The target, an adenosylcobinamide kinase from Bacillaceae (possibly one domain of it): MARIIFISGGVRSGKSRLAEKLAIDRAYYHGKHLHYIATAQPSDKEMMLRIQHHQKQRQESGKKWMTWEQPRKVHQLATHFSSNDIILLDCLTTLLNNEFFYENRWSDYEFQQQIYANLVQGIKELSSKVDTLILVSNEIFHDVISDEPLVLVYGKMLGRLHQKIVKLADEAYLVDAGCLIQMKGGEEYERLNGRWNRL

The starting binder, a nanobody: QLQLVESGGGLVQPGGSLRLSCEASGFIDNIIFTYWYRQAPGKQRELVAFIVGNGKINYADSVKGRFTISRDNAKNTVYLQMNSLRPEDTAIYYCVTLQFIETGRALYWGKGTPVTVSS

Predicted starting complex, target first:
């Protein structure tokens, strides 16, 4: 059965590096092929250089990654994958931005619902094709207090998406200070590993 | 932390032009969007234009074709070029930026720059 793993954390928490390590470890132990879906859009020279820098770092890791540049409509990639594949999607936050702000309809409630539904369905479709789908996103520890409509709408969309992804995920992790903290899967973990005190 | 400084407001005749600047300093990575609001005395705030971190640009209908938002990443500055100004454009203009940070999201406001359009 396909697995969904959700990894969240703050900016500069190290979540992308830890997600890459998790993907590599699972691919090694299960004999699977690594795929990286980049959702960043090359919108200027500075963004292009950052994208190229991350690509170079992955190539220098000594692991064979297939990289897919897909800013929107990630479900369209589903036909390229099979149960022999592990996907690392980096990142869900950028994917939402790309989809939600593609048109000037951010304030339209029906548009909001359609974007949400399409994103959720696309994640389900990708996960149904592969061994493991790893989703990286930015964590919301504290939110701003704001009456600005754009901020409120965006915040609600991101929060709703994260809540849904956690419900769909088999495992969920928070990255804090460079460490993975398991937030979901504890019942299965305790059953499989016997009795012990968990902190 | 990110700080915003606005400039370029002033008094201008109808049909004239102004260019507002919003210069960001500090940690400027992972910006979700930057936008301009305006507020005339006694009226509600109105979203004027925004630019998303990926470069996508959006305008309110009331300013389409007259205003242009742009970004210069080398100067960490977002501009609002306002052409064909009308008395209805008279307001205090605020630059606002939403950013992901290590502890979540943060909202940063400029002080506002007044624009007056009158003959």

Residues are numbered sequentially along each chain, not by an antibody scheme. All structures and binding effects here are computed, and none is measured.

The site includes a nonpolar patch formed by the target's Phe101, Trp106, Leu150, Val151 and Tyr154, which the binder's CDR1 and CDR2 cover. CDR3 reaches the target's Thr93 and Asn138 and follows the loop from Glu139 to Val144. At the edges, binder Phe27 rests on target Val11 and Arg12, and the framework's Arg45 pairs with target Asp147 and Glu148. The starting design is the first running best, and each mutant is made from the running best of the moment.

Judge the N30M/I32L/T103I/L107Q mutant: does predicted binding drop? Yes, it drops. In the running best, binder Asn30, Ile32 and Leu107 rest on the target's Val11, Tyr154 and Val144 respectively, and binder Thr103 shares a backbone hydrogen bond with target His142. The mutant cannot be placed reliably, so its contacts are unknown. A polar glutamine may suit Val144 poorly, but any of the four mutations could be responsible.

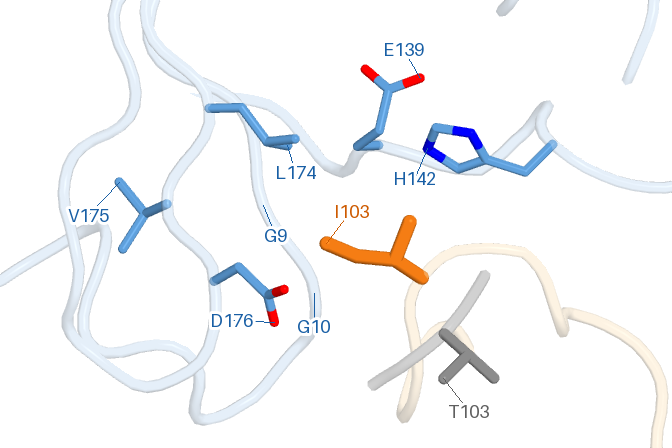
T103I is shown near the target's Glu139, His142 and Asp176, with the old side chain gray, the new one orange and target residues blue. Throughout, dashed lines are the polar contacts of just the one model drawn; the description keeps to bonds found in a majority of the models.

Is the target expected to be bound less tightly after V52W? Yes, less tightly. Val52 in CDR2 sits against the target's Phe101, a ring that binder Phe33 and Phe50 also touch. No dependable pose emerges with tryptophan, whose double ring is plausibly too large for this shared space.

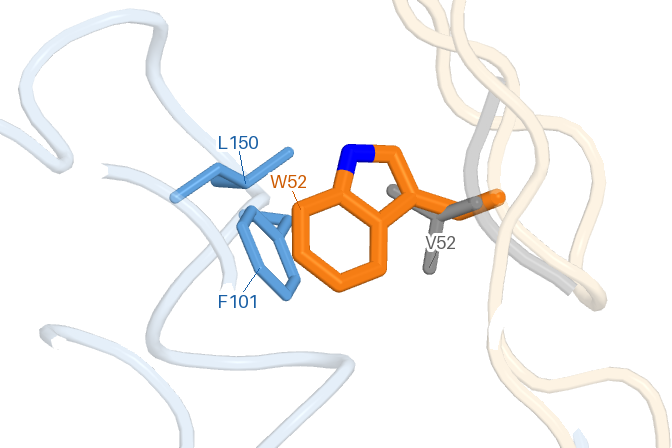
V52W is laid onto the earlier pose beside the target's Phe101 and Leu150.

With F50W/G55H/K56L/F100I, is modelled binding tightened or loosened? Loosened, by the look of it. In CDR2, Phe50 lies against target Phe101, Trp106 and Leu150, Gly55 grazes target Ser43, and Lys56 hydrogen-bonds to the backbone of target Tyr102. Phe100 in CDR3 meets target Thr93, Asn138 and Leu158. The new arrangement is uncertain. Leucine cannot supply lysine's side-chain hydrogen bond, and tryptophan may crowd the patch, but these effects cannot be separated.

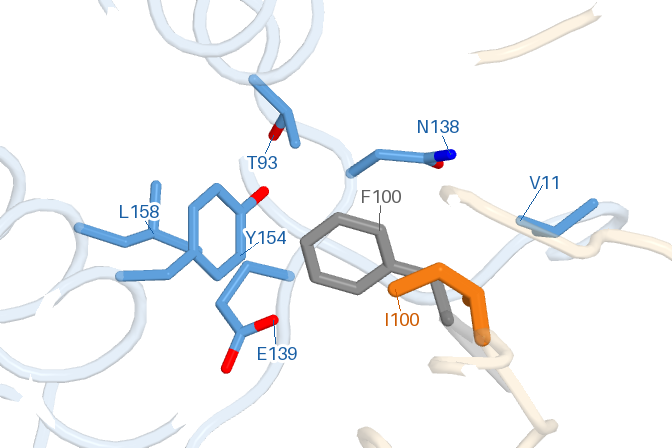
F100I is shown among the target's Thr93, Asn138, Tyr154 and Leu158.

Which tag fits the prediction for I101T: better, worse or tie? Worse. Ile101 in CDR3 only brushes the target's Gly10 and Val11, and the threonine mutant has no trustworthy placement. Such light contacts do not explain the loss.

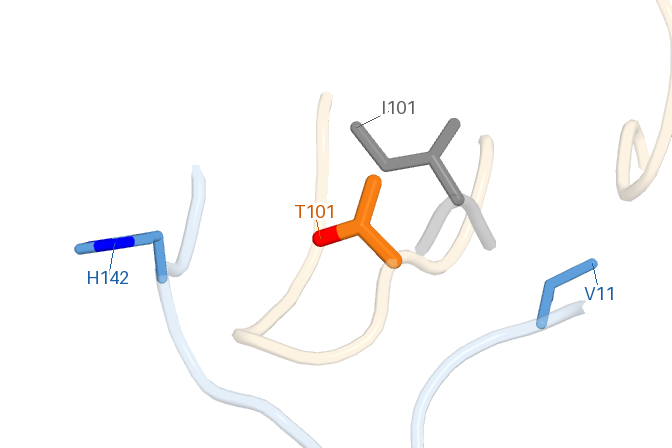
I101T is overlaid on the earlier pose near the target's Val11 and His142.

Would the L107R mutant be predicted to bind better or worse than the running best? Worse. Leu107 in CDR3 leans on the target's Val144, while the arginine's position is unresolved. The likely reading is that a compact aliphatic side chain suits this spot better than a long, charged one, even with target Glu148 nearby.

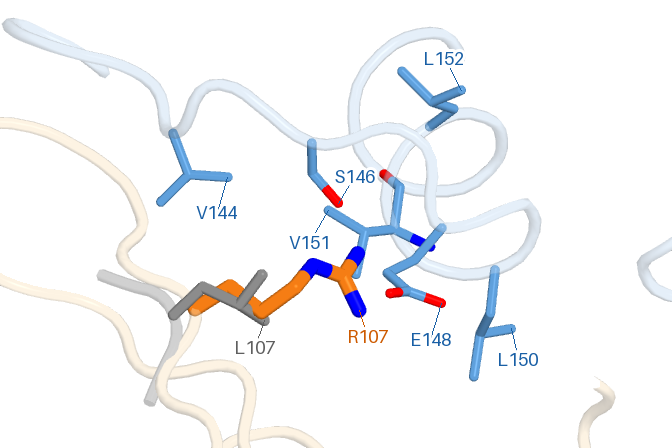
L107R is laid onto the earlier pose by the target's Val144, Glu148 and Val151.

True or false: G53S/N54S/E102D/A106W is expected to outperform the running best? False, it is expected to underperform. Asn54 in CDR2 hydrogen-bonds to the target's Gln41 and Asn98 and has a backbone hydrogen bond with Ser43. Binder Gly53, Glu102 and Ala106 only skim the target. Serine may be too short to keep the bonds of Asn54, though with four mutations and no clear pose this remains a guess.

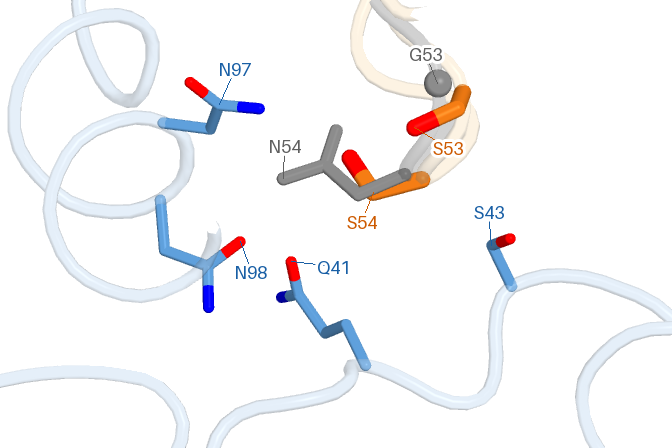
N54S and G53S are overlaid on the earlier pose with the target's Gln41, Ser43, Asn97 and Asn98.

Judge N58S/F100W/E102Y/G104Q: does computed binding fall? Yes, it falls. Binder Asn58 rests on target Asn104, binder Phe100 fills the space by target Thr93 and Asn138, and binder Glu102 and Gly104 make only glancing contact. The mutant's contacts cannot be assigned. All three CDR3 mutations add bulk, so crowding is possible, but none is tested alone.

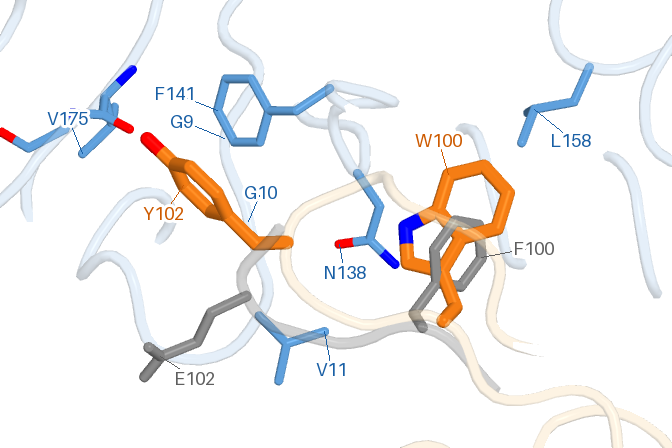
F100W and E102Y are laid onto the earlier pose near the target's Val11, Asn138, Phe141 and Leu158.

Will the target be held less tightly, as modelled, after F50Y/F100R/I101L/L107F? Yes, less tightly. Binder Phe50, Phe100 and Leu107 all supply nonpolar packing, while Ile101 hardly reaches the target. No reliable complex shows what replaces those contacts. A hydroxyl at position 50 or a charge at position 100 could be costly to bury, and the other two mutations may add a poor fit.

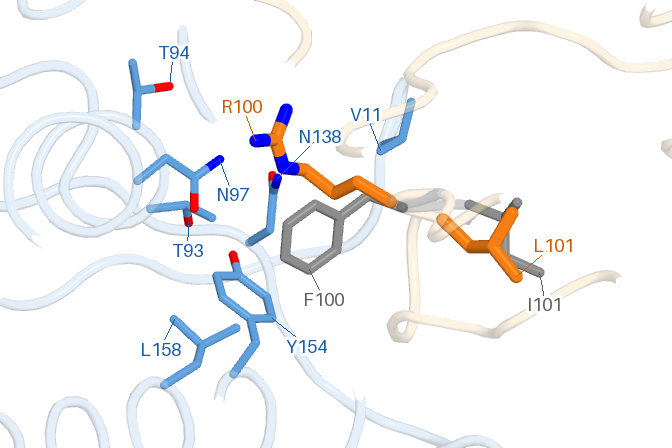
F100R and I101L are overlaid on the earlier pose among the target's Val11, Thr93, Asn138 and Tyr154.

With L107F alone, is predicted binding tightened or loosened? Loosened, it appears. Binder Leu107 sits against target Val144, and the phenylalanine mutant has no settled pose. Since both arginine and phenylalanine lose as single mutations, being hydrophobic is probably not enough here, and leucine's size and shape seem to matter.

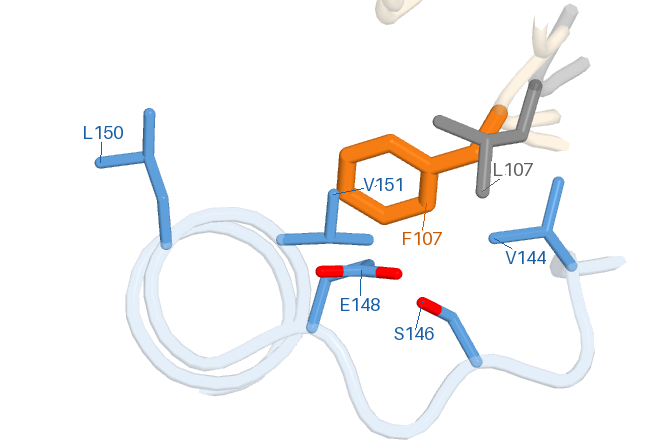
L107F is laid onto the earlier pose beside the target's Val144, Leu150 and Val151.

How should the prediction for F100H be tagged: better, worse or tie? Better, by a wide margin. Binder His100 keeps phenylalanine's packing against target Thr93 and Asn138 and gives up Leu158. Next door, binder Ile101 gains a backbone-to-backbone hydrogen bond with target Val11. A smaller, polar ring plausibly suits the threonine and asparagine and lets CDR3 settle into that bond. The F100H mutant becomes the running best.

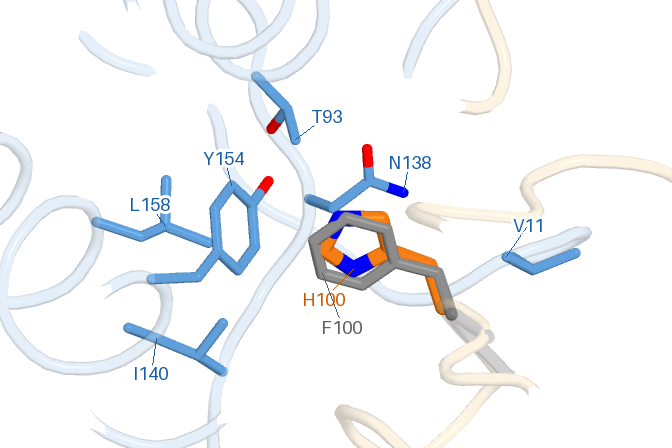
F100H is shown with the target's Val11, Thr93, Asn138 and Leu158.

Would F33L be expected to bind better or worse than this running best? Far worse. Phe33 in CDR1 sits in the middle of the nonpolar patch, touching target Phe101, Leu150, Val151 and Tyr154. With leucine, the binder can no longer be positioned with confidence. Leucine is also hydrophobic, so the loss suggests that a broad aromatic ring is needed to span the patch.

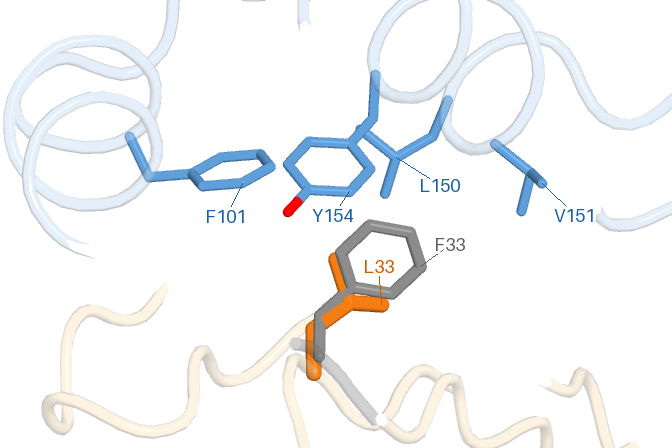
F33L is shown among the target's Phe101, Leu150, Val151 and Tyr154.

True or false: F33I/K56W/H100S/I101V is predicted to beat the running best? False, it falls far short. The mutant removes the rings of binder Phe33 and His100, along with the lysine that hydrogen-bonds to the backbone of target Tyr102. Valine could in principle keep the backbone bond to target Val11, but the new contacts are unknown. Given F33L, position 33 is a reasonable suspect, though its share is not isolated.

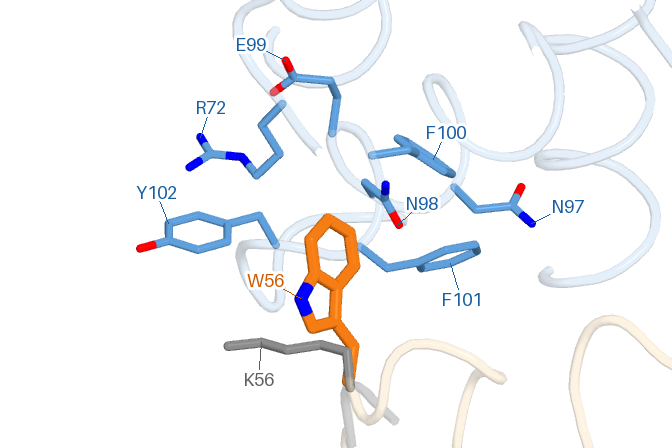
K56W is overlaid on the earlier pose near the target's Asn98, Phe101 and Tyr102.

Judge I32W/F33V/G104N/R105W: does modelled binding drop? Yes, steeply. Binder Ile32 and Phe33 both press on target Tyr154, whereas binder Gly104 and Arg105 now only graze the target around His142. The mutant yields no convincing pose. Shrinking Phe33 may again leave the patch uncovered, and the three enlarged side chains could add problems of their own.

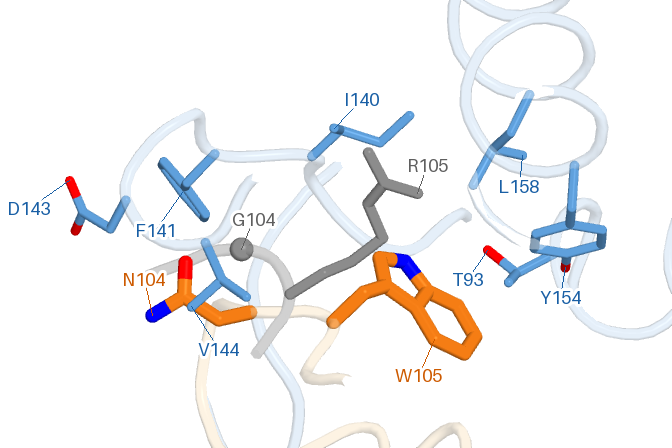
R105W and G104N are shown by the target's Ile140, Asp143, Val144 and Tyr154.

Is the target predicted to be bound less tightly after V52H/N54Y/G55Q/R105I? Yes, much less tightly. Binder Val52 touches target Phe101, and binder Asn54 rests on target Gln41 while hydrogen-bonding to Asn98. Binder Gly55 and Arg105 make little contact. Three larger residues in CDR2 may disrupt its fit, but the mutant's placement is uncertain, and the effect of R105I cannot be read separately.

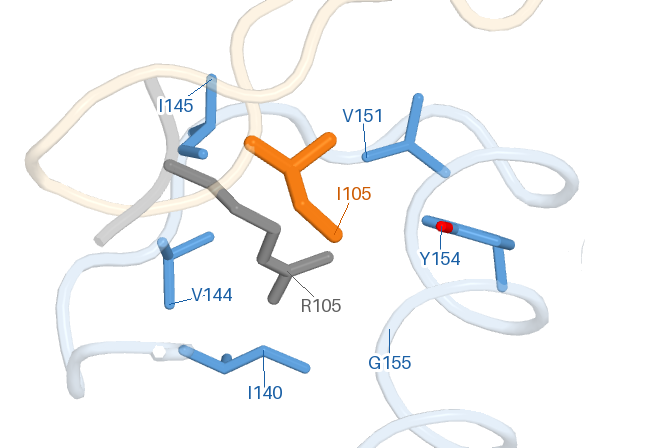
R105I is shown near the target's Ile140, Val144, Val151 and Tyr154.

With R105M, is computed binding tightened or loosened? Tightened, by the look of it. Arg105 in CDR3 forms a salt bridge with target Asp143 in the starting design, but in the running best it only brushes that region. Methionine settles against target Ile140 and Tyr154. A flexible, nonpolar chain probably serves these hydrophobic neighbours better than a charge without a firm partner. R105M joins F100H in the running best.

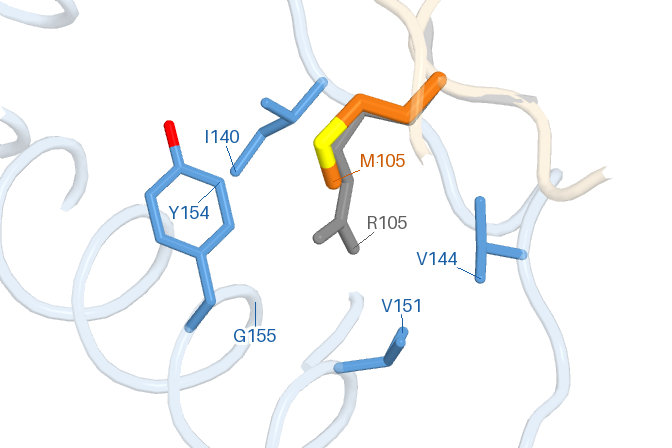
R105M is shown with the target's Ile140, Val144, Val151 and Tyr154.

Which tag does the prediction give V52L/L98S/G104L/L107G: better, worse or tie? Worse, and by a lot. Binder Leu98 lies against target Val144 and Tyr154, and binder Leu107 against Val144 and Val151. Serine and glycine would remove much of that nonpolar cover. The new leucines also add bulk where binder Val52 meets target Phe101 and where binder Gly104 skims the target's loop. Without a reliable pose, the blame cannot be divided.

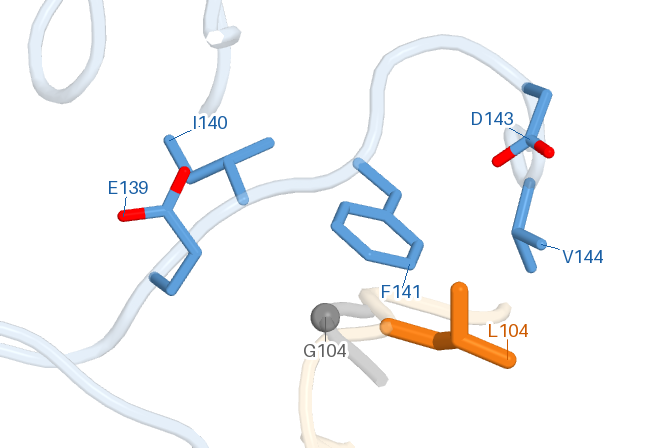
G104L is shown beside the target's Glu139, Ile140, Phe141 and Asp143.

Would I28T/N30G/G53S/T103R be expected to bind better or worse than the running best? Better. Thr103 in CDR3 scarcely reaches target Phe141, whereas arginine forms a salt bridge with target Asp176. Binder Gly104 gains a backbone hydrogen bond to target Glu139, although binder Met105 loses its packing against Tyr154. Binder position 28 has no steady contact before or after, Gly30 keeps only a trace of asparagine's contact with target Val11, and Ser53 lightly touches target Ser43, Met47 and Asn97. The new charge pair is a plausible contributor, but no mutant isolates it. All four mutations are carried forward.

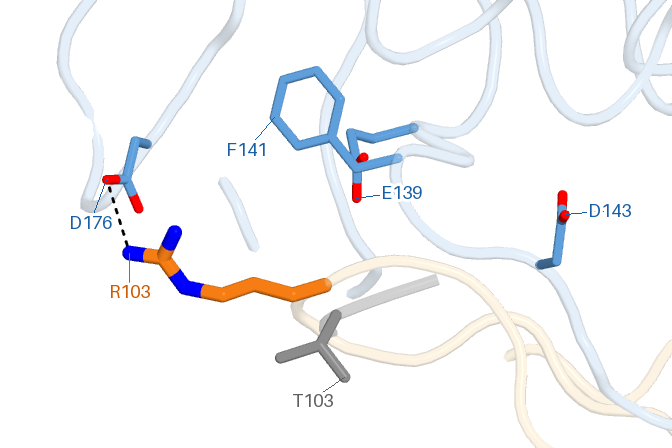
T103R is shown with the target's Glu139, Phe141, Asp143 and Asp176.

The best design overall carries I28T/N30G/G53S/F100H/T103R/R105M. It is predicted to bind far better than the starting design, and its interface is modelled with confidence.

Its sequence: QLQLVESGGGLVQPGGSLRLSCEASGFTDGIIFTYWYRQAPGKQRELVAFIVSNGKINYADSVKGRFTISRDNAKNTVYLQMNSLRPEDTAIYYCVTLQHIERGMALYWGKGTPVTVSS

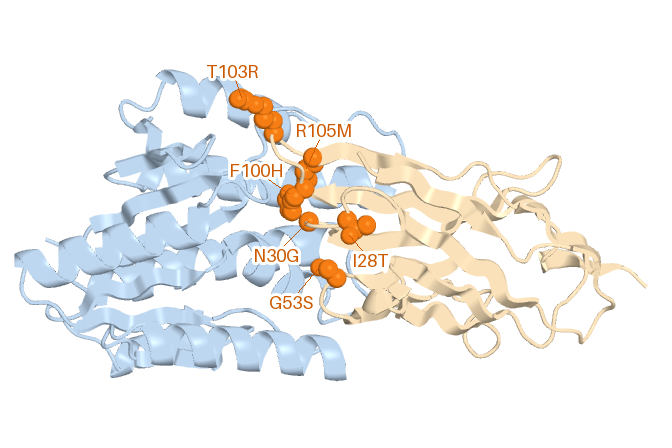
The final complex is shown with the target pale blue, the binder pale orange and the side chains that differ from the start as orange spheres.

The predictions favor a binder that covers the target's nonpolar patch with well-fitted hydrophobic side chains. The aromatic ring of binder Phe33 is central, supported by Phe50, a small Val52, and Ile32 and Leu98 against target Tyr154. In CDR3, they favor histidine at position 100 against target Thr93 and Asn138, methionine at 105 against Ile140, and leucine at 107 against Val144 and Val151.

Polar contacts surround this core in the best model. Binder Arg45 pairs with target Asp147 and Glu148, binder Asp29 with target Arg12, and binder Arg103 with target Asp176. Binder Asn54 and Asn58 hydrogen-bond to target Asn98 and Asn104, and the CDR3 backbone bonds to target Val11 and Glu139. The separate worth of each of these is untested.

On the evidence of single mutations, the predictions disfavor trading the binder's Phe33 for leucine, putting tryptophan at 52, putting threonine at 101, and replacing Leu107 with arginine or phenylalanine. Replacing Asn54 or Lys56 and enlarging Gly104 also look risky, though those mutations appear only alongside others.